Client: How does a small helical binder hold on to a surface where oily patches lie among charged and polar groups? My target is a DUF6869 domain-containing protein from Alphaproteobacteria.

The target sequence is: MGQNRYRDELERALARSDAKSLRDTISVYHQFAALDGKAAQSFYDDNSVEIDAVILSVNDPDKAFAYLALSTSMFDEPRFLMLMAAGPLENLMKKPRREVIGRIVAEARKNPRFRWMLTGVYLHAISDDARLAIAPLIAGMSSEGPVPDRSS

The starting minibinder is: MRRVELSEEERREAYELFYEAFKEAAESLGLDVPEDVLDELAEIKVEEVAEGYLNFKNSGNAKDRAFFSAFSKLSQLRGLFRRR

Predicted structure:
Amino acid sequence: MGQNRYRDELERALARSDAKSLRDTISVYHQFAALDGKAAQSFYDDNSVEIDAVILSVNDPDKAFAYLALSTSMFDEPRFLMLMAAGPLENLMKKPRREVIGRIVAEARKNPRFRWMLTGVYLHAISDDARLAIAPLIAGMSSEGPVPDRSS
Amino acid sequence: MRRVELSEEERREAYELFYEAFKEAAESLGLDVPEDVLDELAEIKVEEVAEGYLNFKNSGNAKDRAFFSAFSKLSQLRGLFRRR
Repeated sequence: MGQNRYRDELERALARSDAKSLRDTISVYHQFAALDGKAAQSFYDDNSVEIDAVILSVNDPDKAFAYLALSTSMFDEPRFLMLMAAGPLENLMKKPRREVIGRIVAEARKNPRFRWMLTGVYLHAISDDARLAIAPLIAGMSSEGPVPDRSS
Repeated sequence: MRRVELSEEERREAYELFYEAFKEAAESLGLDVPEDVLDELAEIKVEEVAEGYLNFKNSGNAKDRAFFSAFSKLSQLRGLFRRR
């Protein structure tokens, strides 16, 4: 009963029975995100299950949070983290339940990279409730700035 | 803060960016998406980004962000379209 209502999302992701599978899947997505043109098309044809799993994770918020949190731990590239922001993170906030909004706010307060990723979300693409909740968290921040250091 | 309206030229630029992004995403997914649907999706996306477009239109990753946004949306809608 004395547990924090909003657990650290990285800890939650690593505690999953499928944690290795999620890490492998987000690694495939990371490789996909570095490609363009015909190379990206060919890679998608070969890896569509993994790539679609990341995209469609909006249908399973626990997985979406896991992919987002793992991304902040596993990768340092501002470009990739902003692509995760413009995709899975933004998608989570299009029609979120109230509990999802609370989890986003709590994670942003604990994880500087997750908070920074919110600057990459198109604020008119998400629900009014989500926009109002995250606006104070990102006030004065820039998506062009350097990626914050990982939490210690 | 007050919403900044996009100029007619800026709206056209954003529309073209997202139309091409949806077209490329459809090709990558192997989906046959009618031109009028691509047009509608691009128009909706322009409204979603609004003045946010001004913040990164000249950034080094604007096309990438547009593509991945379009790719994500079409992947969610793929059951509505025929495969090529």

Consultant: It has to cover those patches while finding partners for the polar groups it takes away from water. Every structure and effect discussed here is a computer prediction, with no laboratory measurement behind it.

Client: What happens in the first step, with the binder substitutions E48M, F56W and S75P?

Consultant: The set is predicted to be strongly damaging. In the starting binder, E48 on helix 2 forms a salt bridge with target K94, F56 on helix 3 rests against target Y122, and S75 on helix 4 meets target I55. The variant cannot be placed reliably. Proline may disrupt helix 4, but no single substitution can be blamed. The start remains the reference, meaning the best design so far.

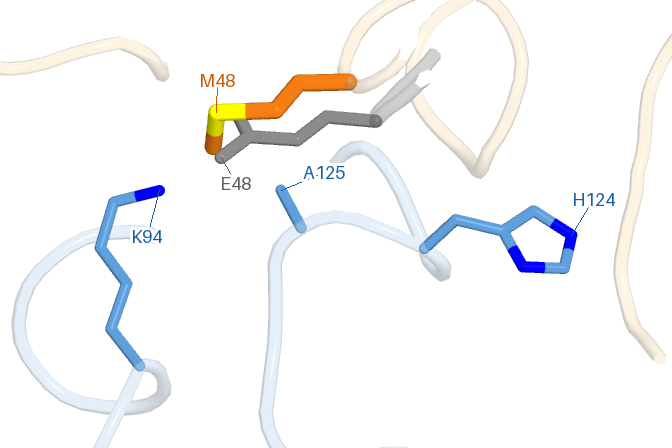
E48M, overlaid on the earlier pose near target K94, H124 and A125, with the old side chain gray, the new one orange and target residues blue. Each close-up shows one of several predicted models, with close polar atoms joined by dashes; the text counts only contacts that most of the models share.

Client: What about S72N, on helix 4?

Consultant: It is predicted to be advantageous. Asparagine keeps serine's hydrogen bond to target N91 and also reaches target I55. The larger polar side chain probably fills space without giving up its partner. S72N is carried into the reference.

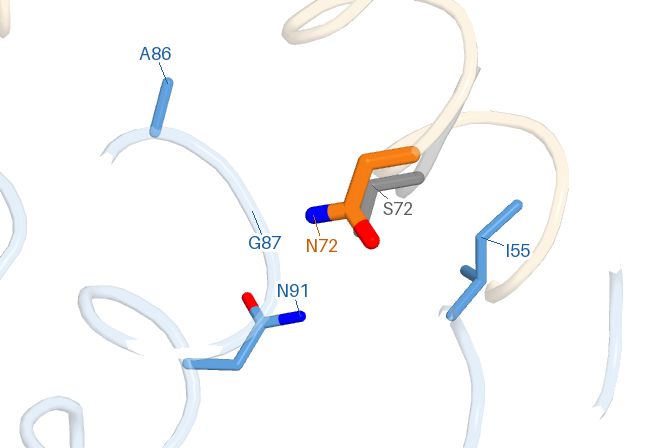
S72N beside target I55, A86, G87 and N91.

Client: And D64E, on the same helix?

Consultant: This step is predicted to be damaging. Both acids lie against target R79, but only aspartate forms the salt bridge. The extra methylene likely puts the charge out of position, so the binder keeps D64.

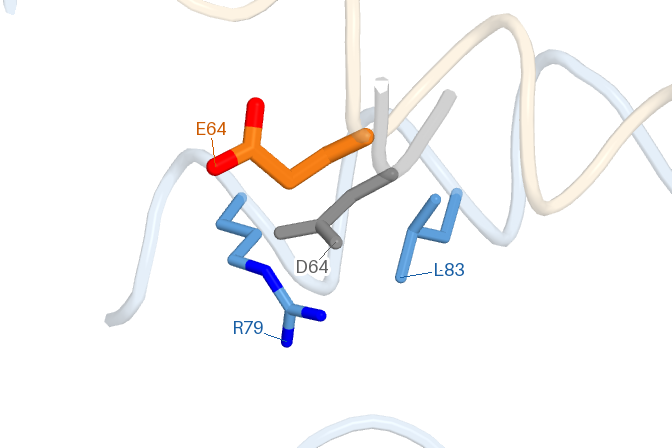
D64E with target R79 and L83.

Client: How does N55E on helix 3 fare?

Consultant: It is predicted to be damaging and is dropped. Asparagine only grazes target S143 and E144, and glutamate makes no lasting contact, although the backbone of binder G60 gains a hydrogen bond to target E144. Repulsion between the two acids is a possible cause.

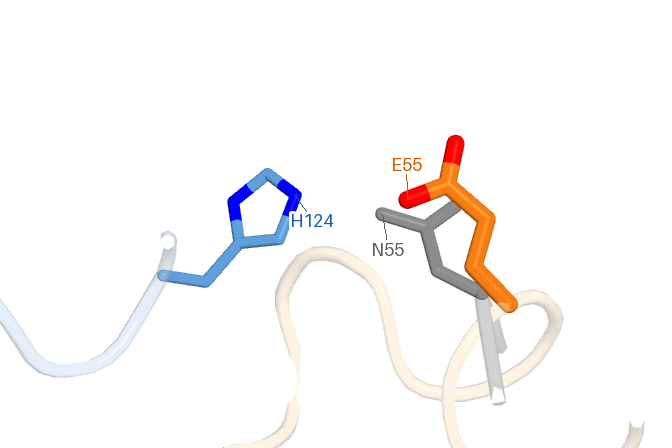
N55E near target H124, with the old binder overlaid on the new pose.

Client: Suppose L29I, R65N and R78V come together?

Consultant: Together they are predicted to be strongly damaging. In the reference, binder L29 leans on target Y44, binder R65 touches target M82 and hydrogen-bonds to the backbone of target G120, and binder R78 pairs with target D52. No dependable arrangement emerges for the variant. Losing both arginines may matter, but the effects cannot be separated.

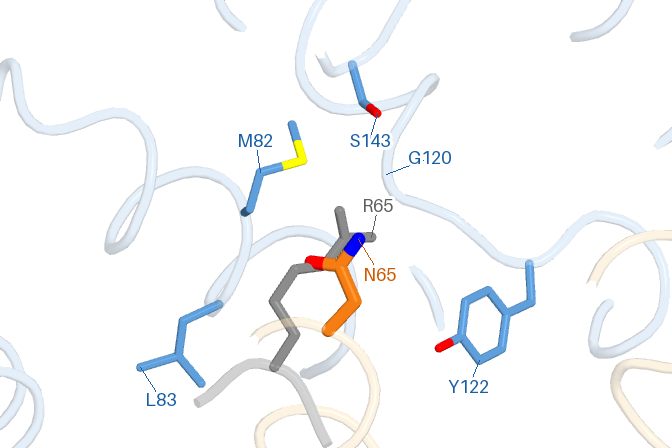
R65N among target M82, L83, G120, Y122 and S143.

Client: What does S69M do on helix 4?

Consultant: It is predicted to be severely damaging. Serine just brushes target Y122, and with methionine the binder's placement becomes uncertain. There may be no room for a long side chain, though the contacts alone do not establish that.

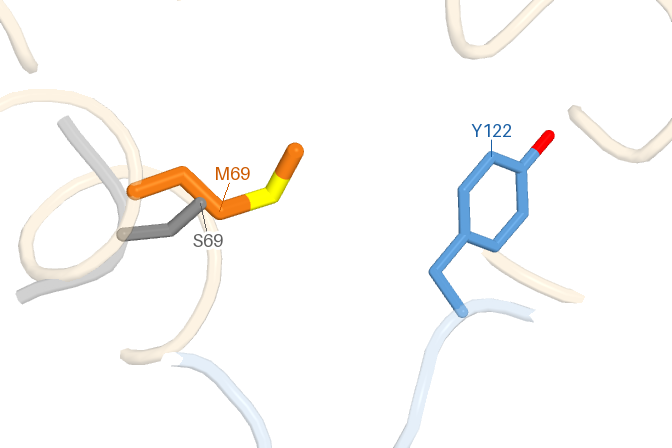
S69M next to target Y122.

Client: And the combination of E48Y, D64E and Q76G?

Consultant: That is predicted to be strongly damaging, so the reference stands. Binder E48 sits against target A125, binder D64 pairs with target R79, and binder Q76 skims target I55, L56 and N91. The variant has no trustworthy pose for comparison. D64E is unfavorable alone and glycine can loosen a helix, but each substitution's share is unknown.

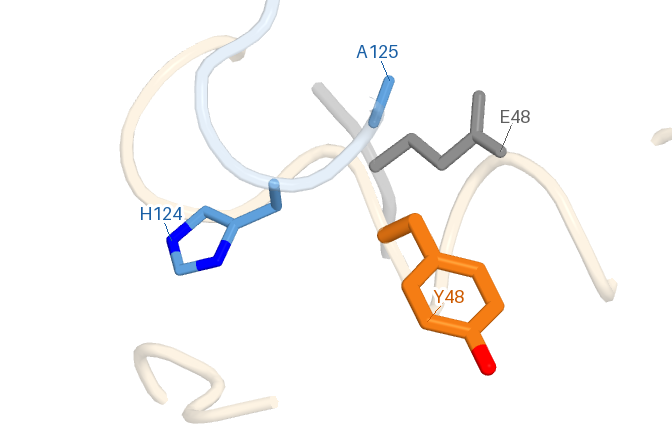
E48Y beside target H124 and A125.

Client: What about E48I by itself?

Consultant: This too is predicted to be strongly damaging, and leaves no reliable placement. Here the glutamate touches target A125 and lies near target E90, so removing its charge might look helpful. The contacts do not explain the result. Perhaps a branched, oily side chain suits this polar edge, or helix 2 itself, poorly.

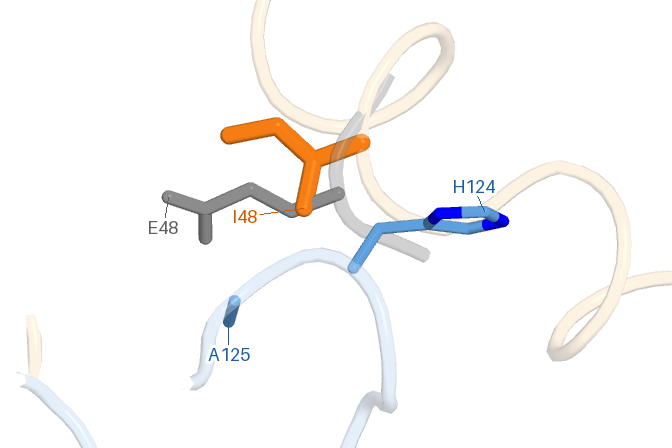
E48I with target H124 and A125.

Client: How does F56Y compare?

Consultant: It is predicted to be tolerated, with essentially no change. The ring stays against target Y122, and tyrosine adds a contact with target S143 and a hydrogen bond to the backbone of target V121. That bond may only repay the cost of taking the hydroxyl out of water. The reference keeps F56.

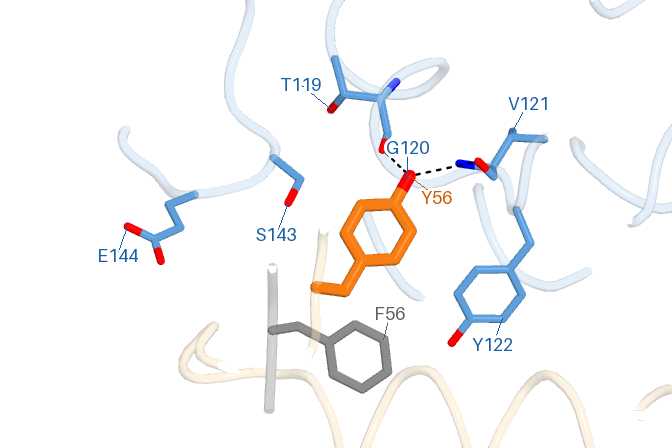
F56Y among target T119, G120, V121, Y122, S143 and E144.

Client: And S75V, on helix 4?

Consultant: This substitution is predicted to be strongly advantageous. Serine meets target I55, whereas valine covers both I55 and L56. A small hydrophobic side chain plausibly suits that oily patch better than a hydroxyl. Elsewhere, binder K45 gains a salt bridge to target E90, and binder F71 loses contact with target I51. The reference now carries S72N and S75V.

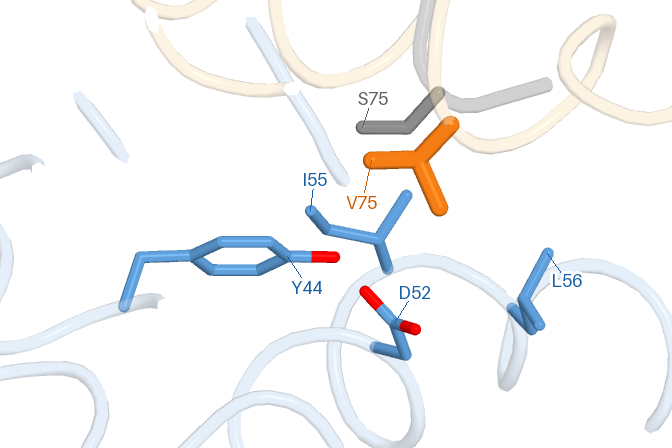
S75V facing target Y44, D52, I55 and L56.

Client: What follows from I44A, F71I and R78K?

Consultant: The trio is predicted to be advantageous, and all three join the reference. Binder position 44 has no stable target contact either way. At binder position 71, isoleucine keeps target F32 but gives up Y44 and I55. Binder K78 preserves arginine's hydrogen bond to target Y44 and salt bridge to target D52.

The binder also shifts. Its F18, S28 and S59 gain contacts with target Y122, Q41 and E144, respectively, while its K45 leaves target E90 and its F68 leaves target Y29 and F32. The benefit may come from this reseating, and no one substitution can take the credit.

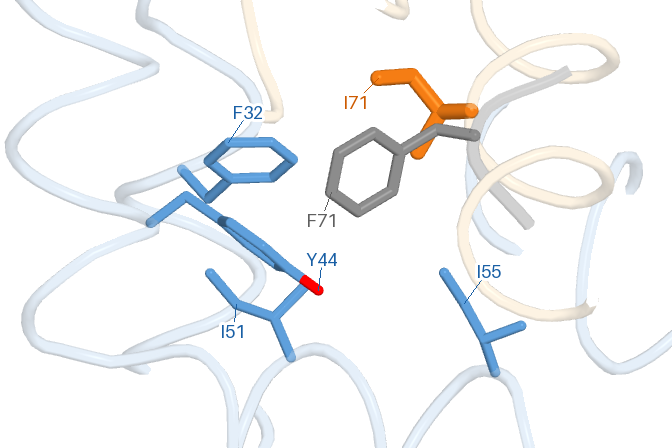
F71I near target F32, Y44, I51 and I55.

Client: What is the effect of E48D?

Consultant: It is predicted to be damaging. Aspartate stays near target E90 and A125 and gains a backbone hydrogen bond with target H124, but loses the salt bridge that glutamate makes to target K94 in this reference. Reach may matter as well as charge, although several other contacts also rearrange.

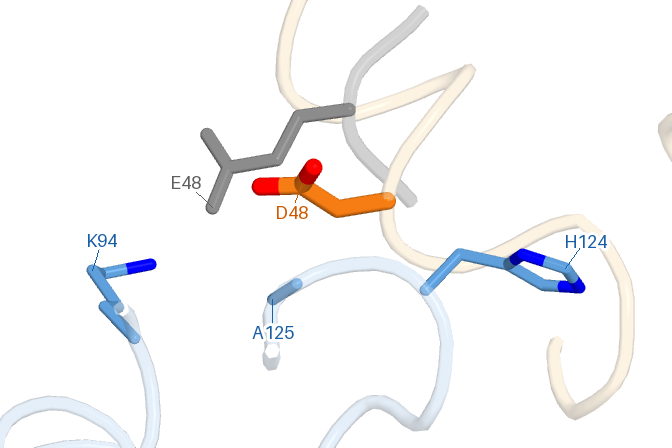
E48D beside target K94, H124 and A125.

Client: And E48D together with F56E and S59P?

Consultant: This step is predicted to be damaging as well. Binder D48 hardly reaches target H124 and A125. Binder position 56 trades ring contacts with target G120, Y122 and S143 for a negative charge near target E144. In the binder's loop, proline loses serine's contact with that same acid. Any of these could contribute, and none is kept.

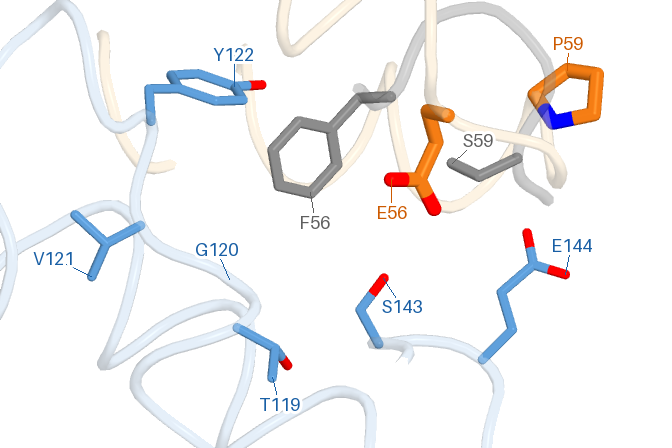
F56E and S59P near target T119, G120, V121, Y122, S143 and E144.

Client: What about F18L, on helix 1?

Consultant: Leucine there is predicted to be damaging. Phenylalanine rests on target Y122, while leucine finds no steady partner, suggesting that the ring's reach or flat face is useful. The salt bridge from binder E48 to target K94 is also lost, among other changes.

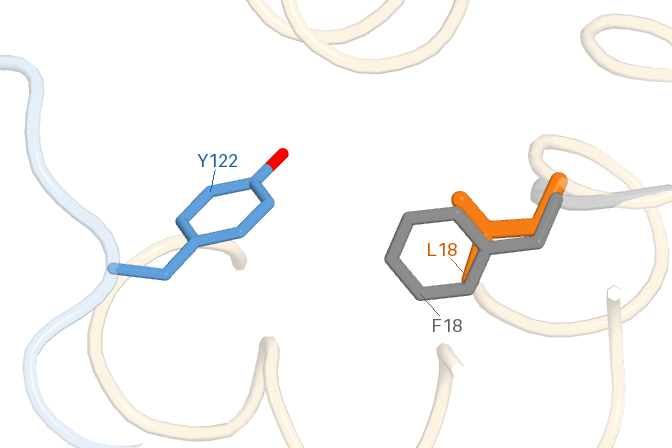
F18L with target Y122.

Client: How does R65F on helix 4 turn out?

Consultant: It is predicted to be strongly damaging. Arginine runs along target M82, A86, G120 and Y122, pairs with target E90 and hydrogen-bonds to the target G120 backbone. Phenylalanine touches only target M82 and L83. The site appears to need both a long hydrocarbon stem and a charged, hydrogen-donating tip.

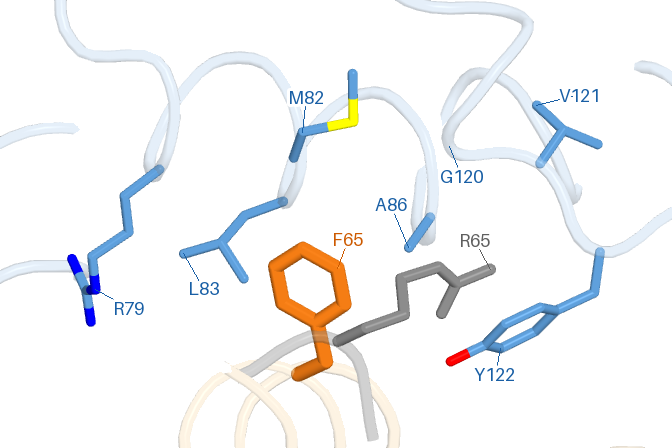
R65F among target R79, M82, L83, A86, G120, V121 and Y122.

Client: And E51P, on helix 3?

Consultant: The substitution is predicted to be damaging. Proline still touches target H124 but loses glutamate's hydrogen bond to it. Contacts move elsewhere too, with binder F18 leaving target Y122. Either the missing bond or proline's rigid backbone could be responsible.

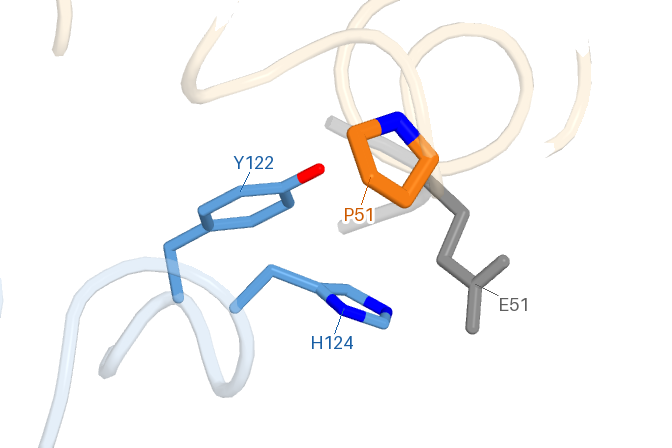
E51P beside target Y122 and H124.

Client: What does S28R do on helix 1?

Consultant: It is predicted to be tolerated, with no clear gain. Serine's backbone hydrogen bond with target Q41 gives way to arginine contacts with target F32, D36 and A40. The backbone of binder E27 picks up target Q41, while binder I71 loses target F32. These exchanges seem to cancel, and the reference keeps S28.

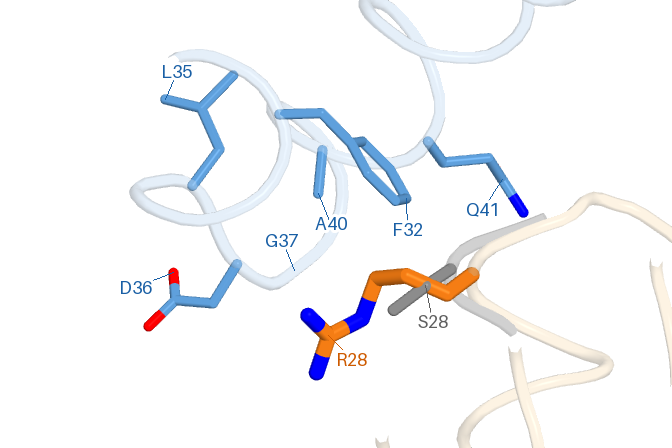
S28R near target F32, L35, D36, G37, A40 and Q41.

Client: Which design comes out best overall?

Consultant: The one carrying I44A, F71I, S72N, S75V and R78K, which is predicted to be far better than the start.

Its sequence is: MRRVELSEEERREAYELFYEAFKEAAESLGLDVPEDVLDELAEAKVEEVAEGYLNFKNSGNAKDRAFFSAINKLVQLKGLFRRR

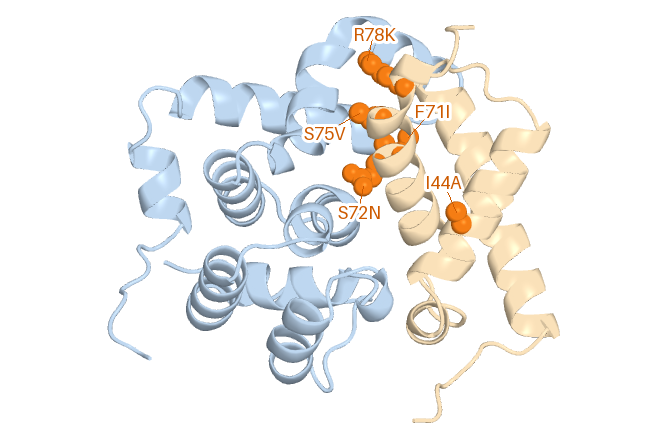
The final complex, with the target pale blue, the binder pale orange and side chains that differ from the start as orange spheres.

Client: So what does this target want from a binder?

Consultant: The predictions favor an interface built mainly on helix 4. Its nonpolar contacts come from binder F68 against target M82 and L83, binder I71 against target F32, and a small hydrophobic residue, valine, at binder position 75 against target I55. Around them, the favored polar residues are aspartate at 64 for target R79, arginine at 65 for target E90 and G120, and asparagine at 72 for target N91. A positive residue at binder position 78 pairs with target D52, though that position is never changed alone.

Beyond that helix, the predictions favor aromatic rings at binder positions 18 and 56 around target Y122, and glutamates at 48 and 51 near target K94 and H124. They argue against changing the length of the acids at binder positions 48 and 64, placing oily residues at 48 or 65, and introducing methionine at 69, glutamate at 55 or proline at 51.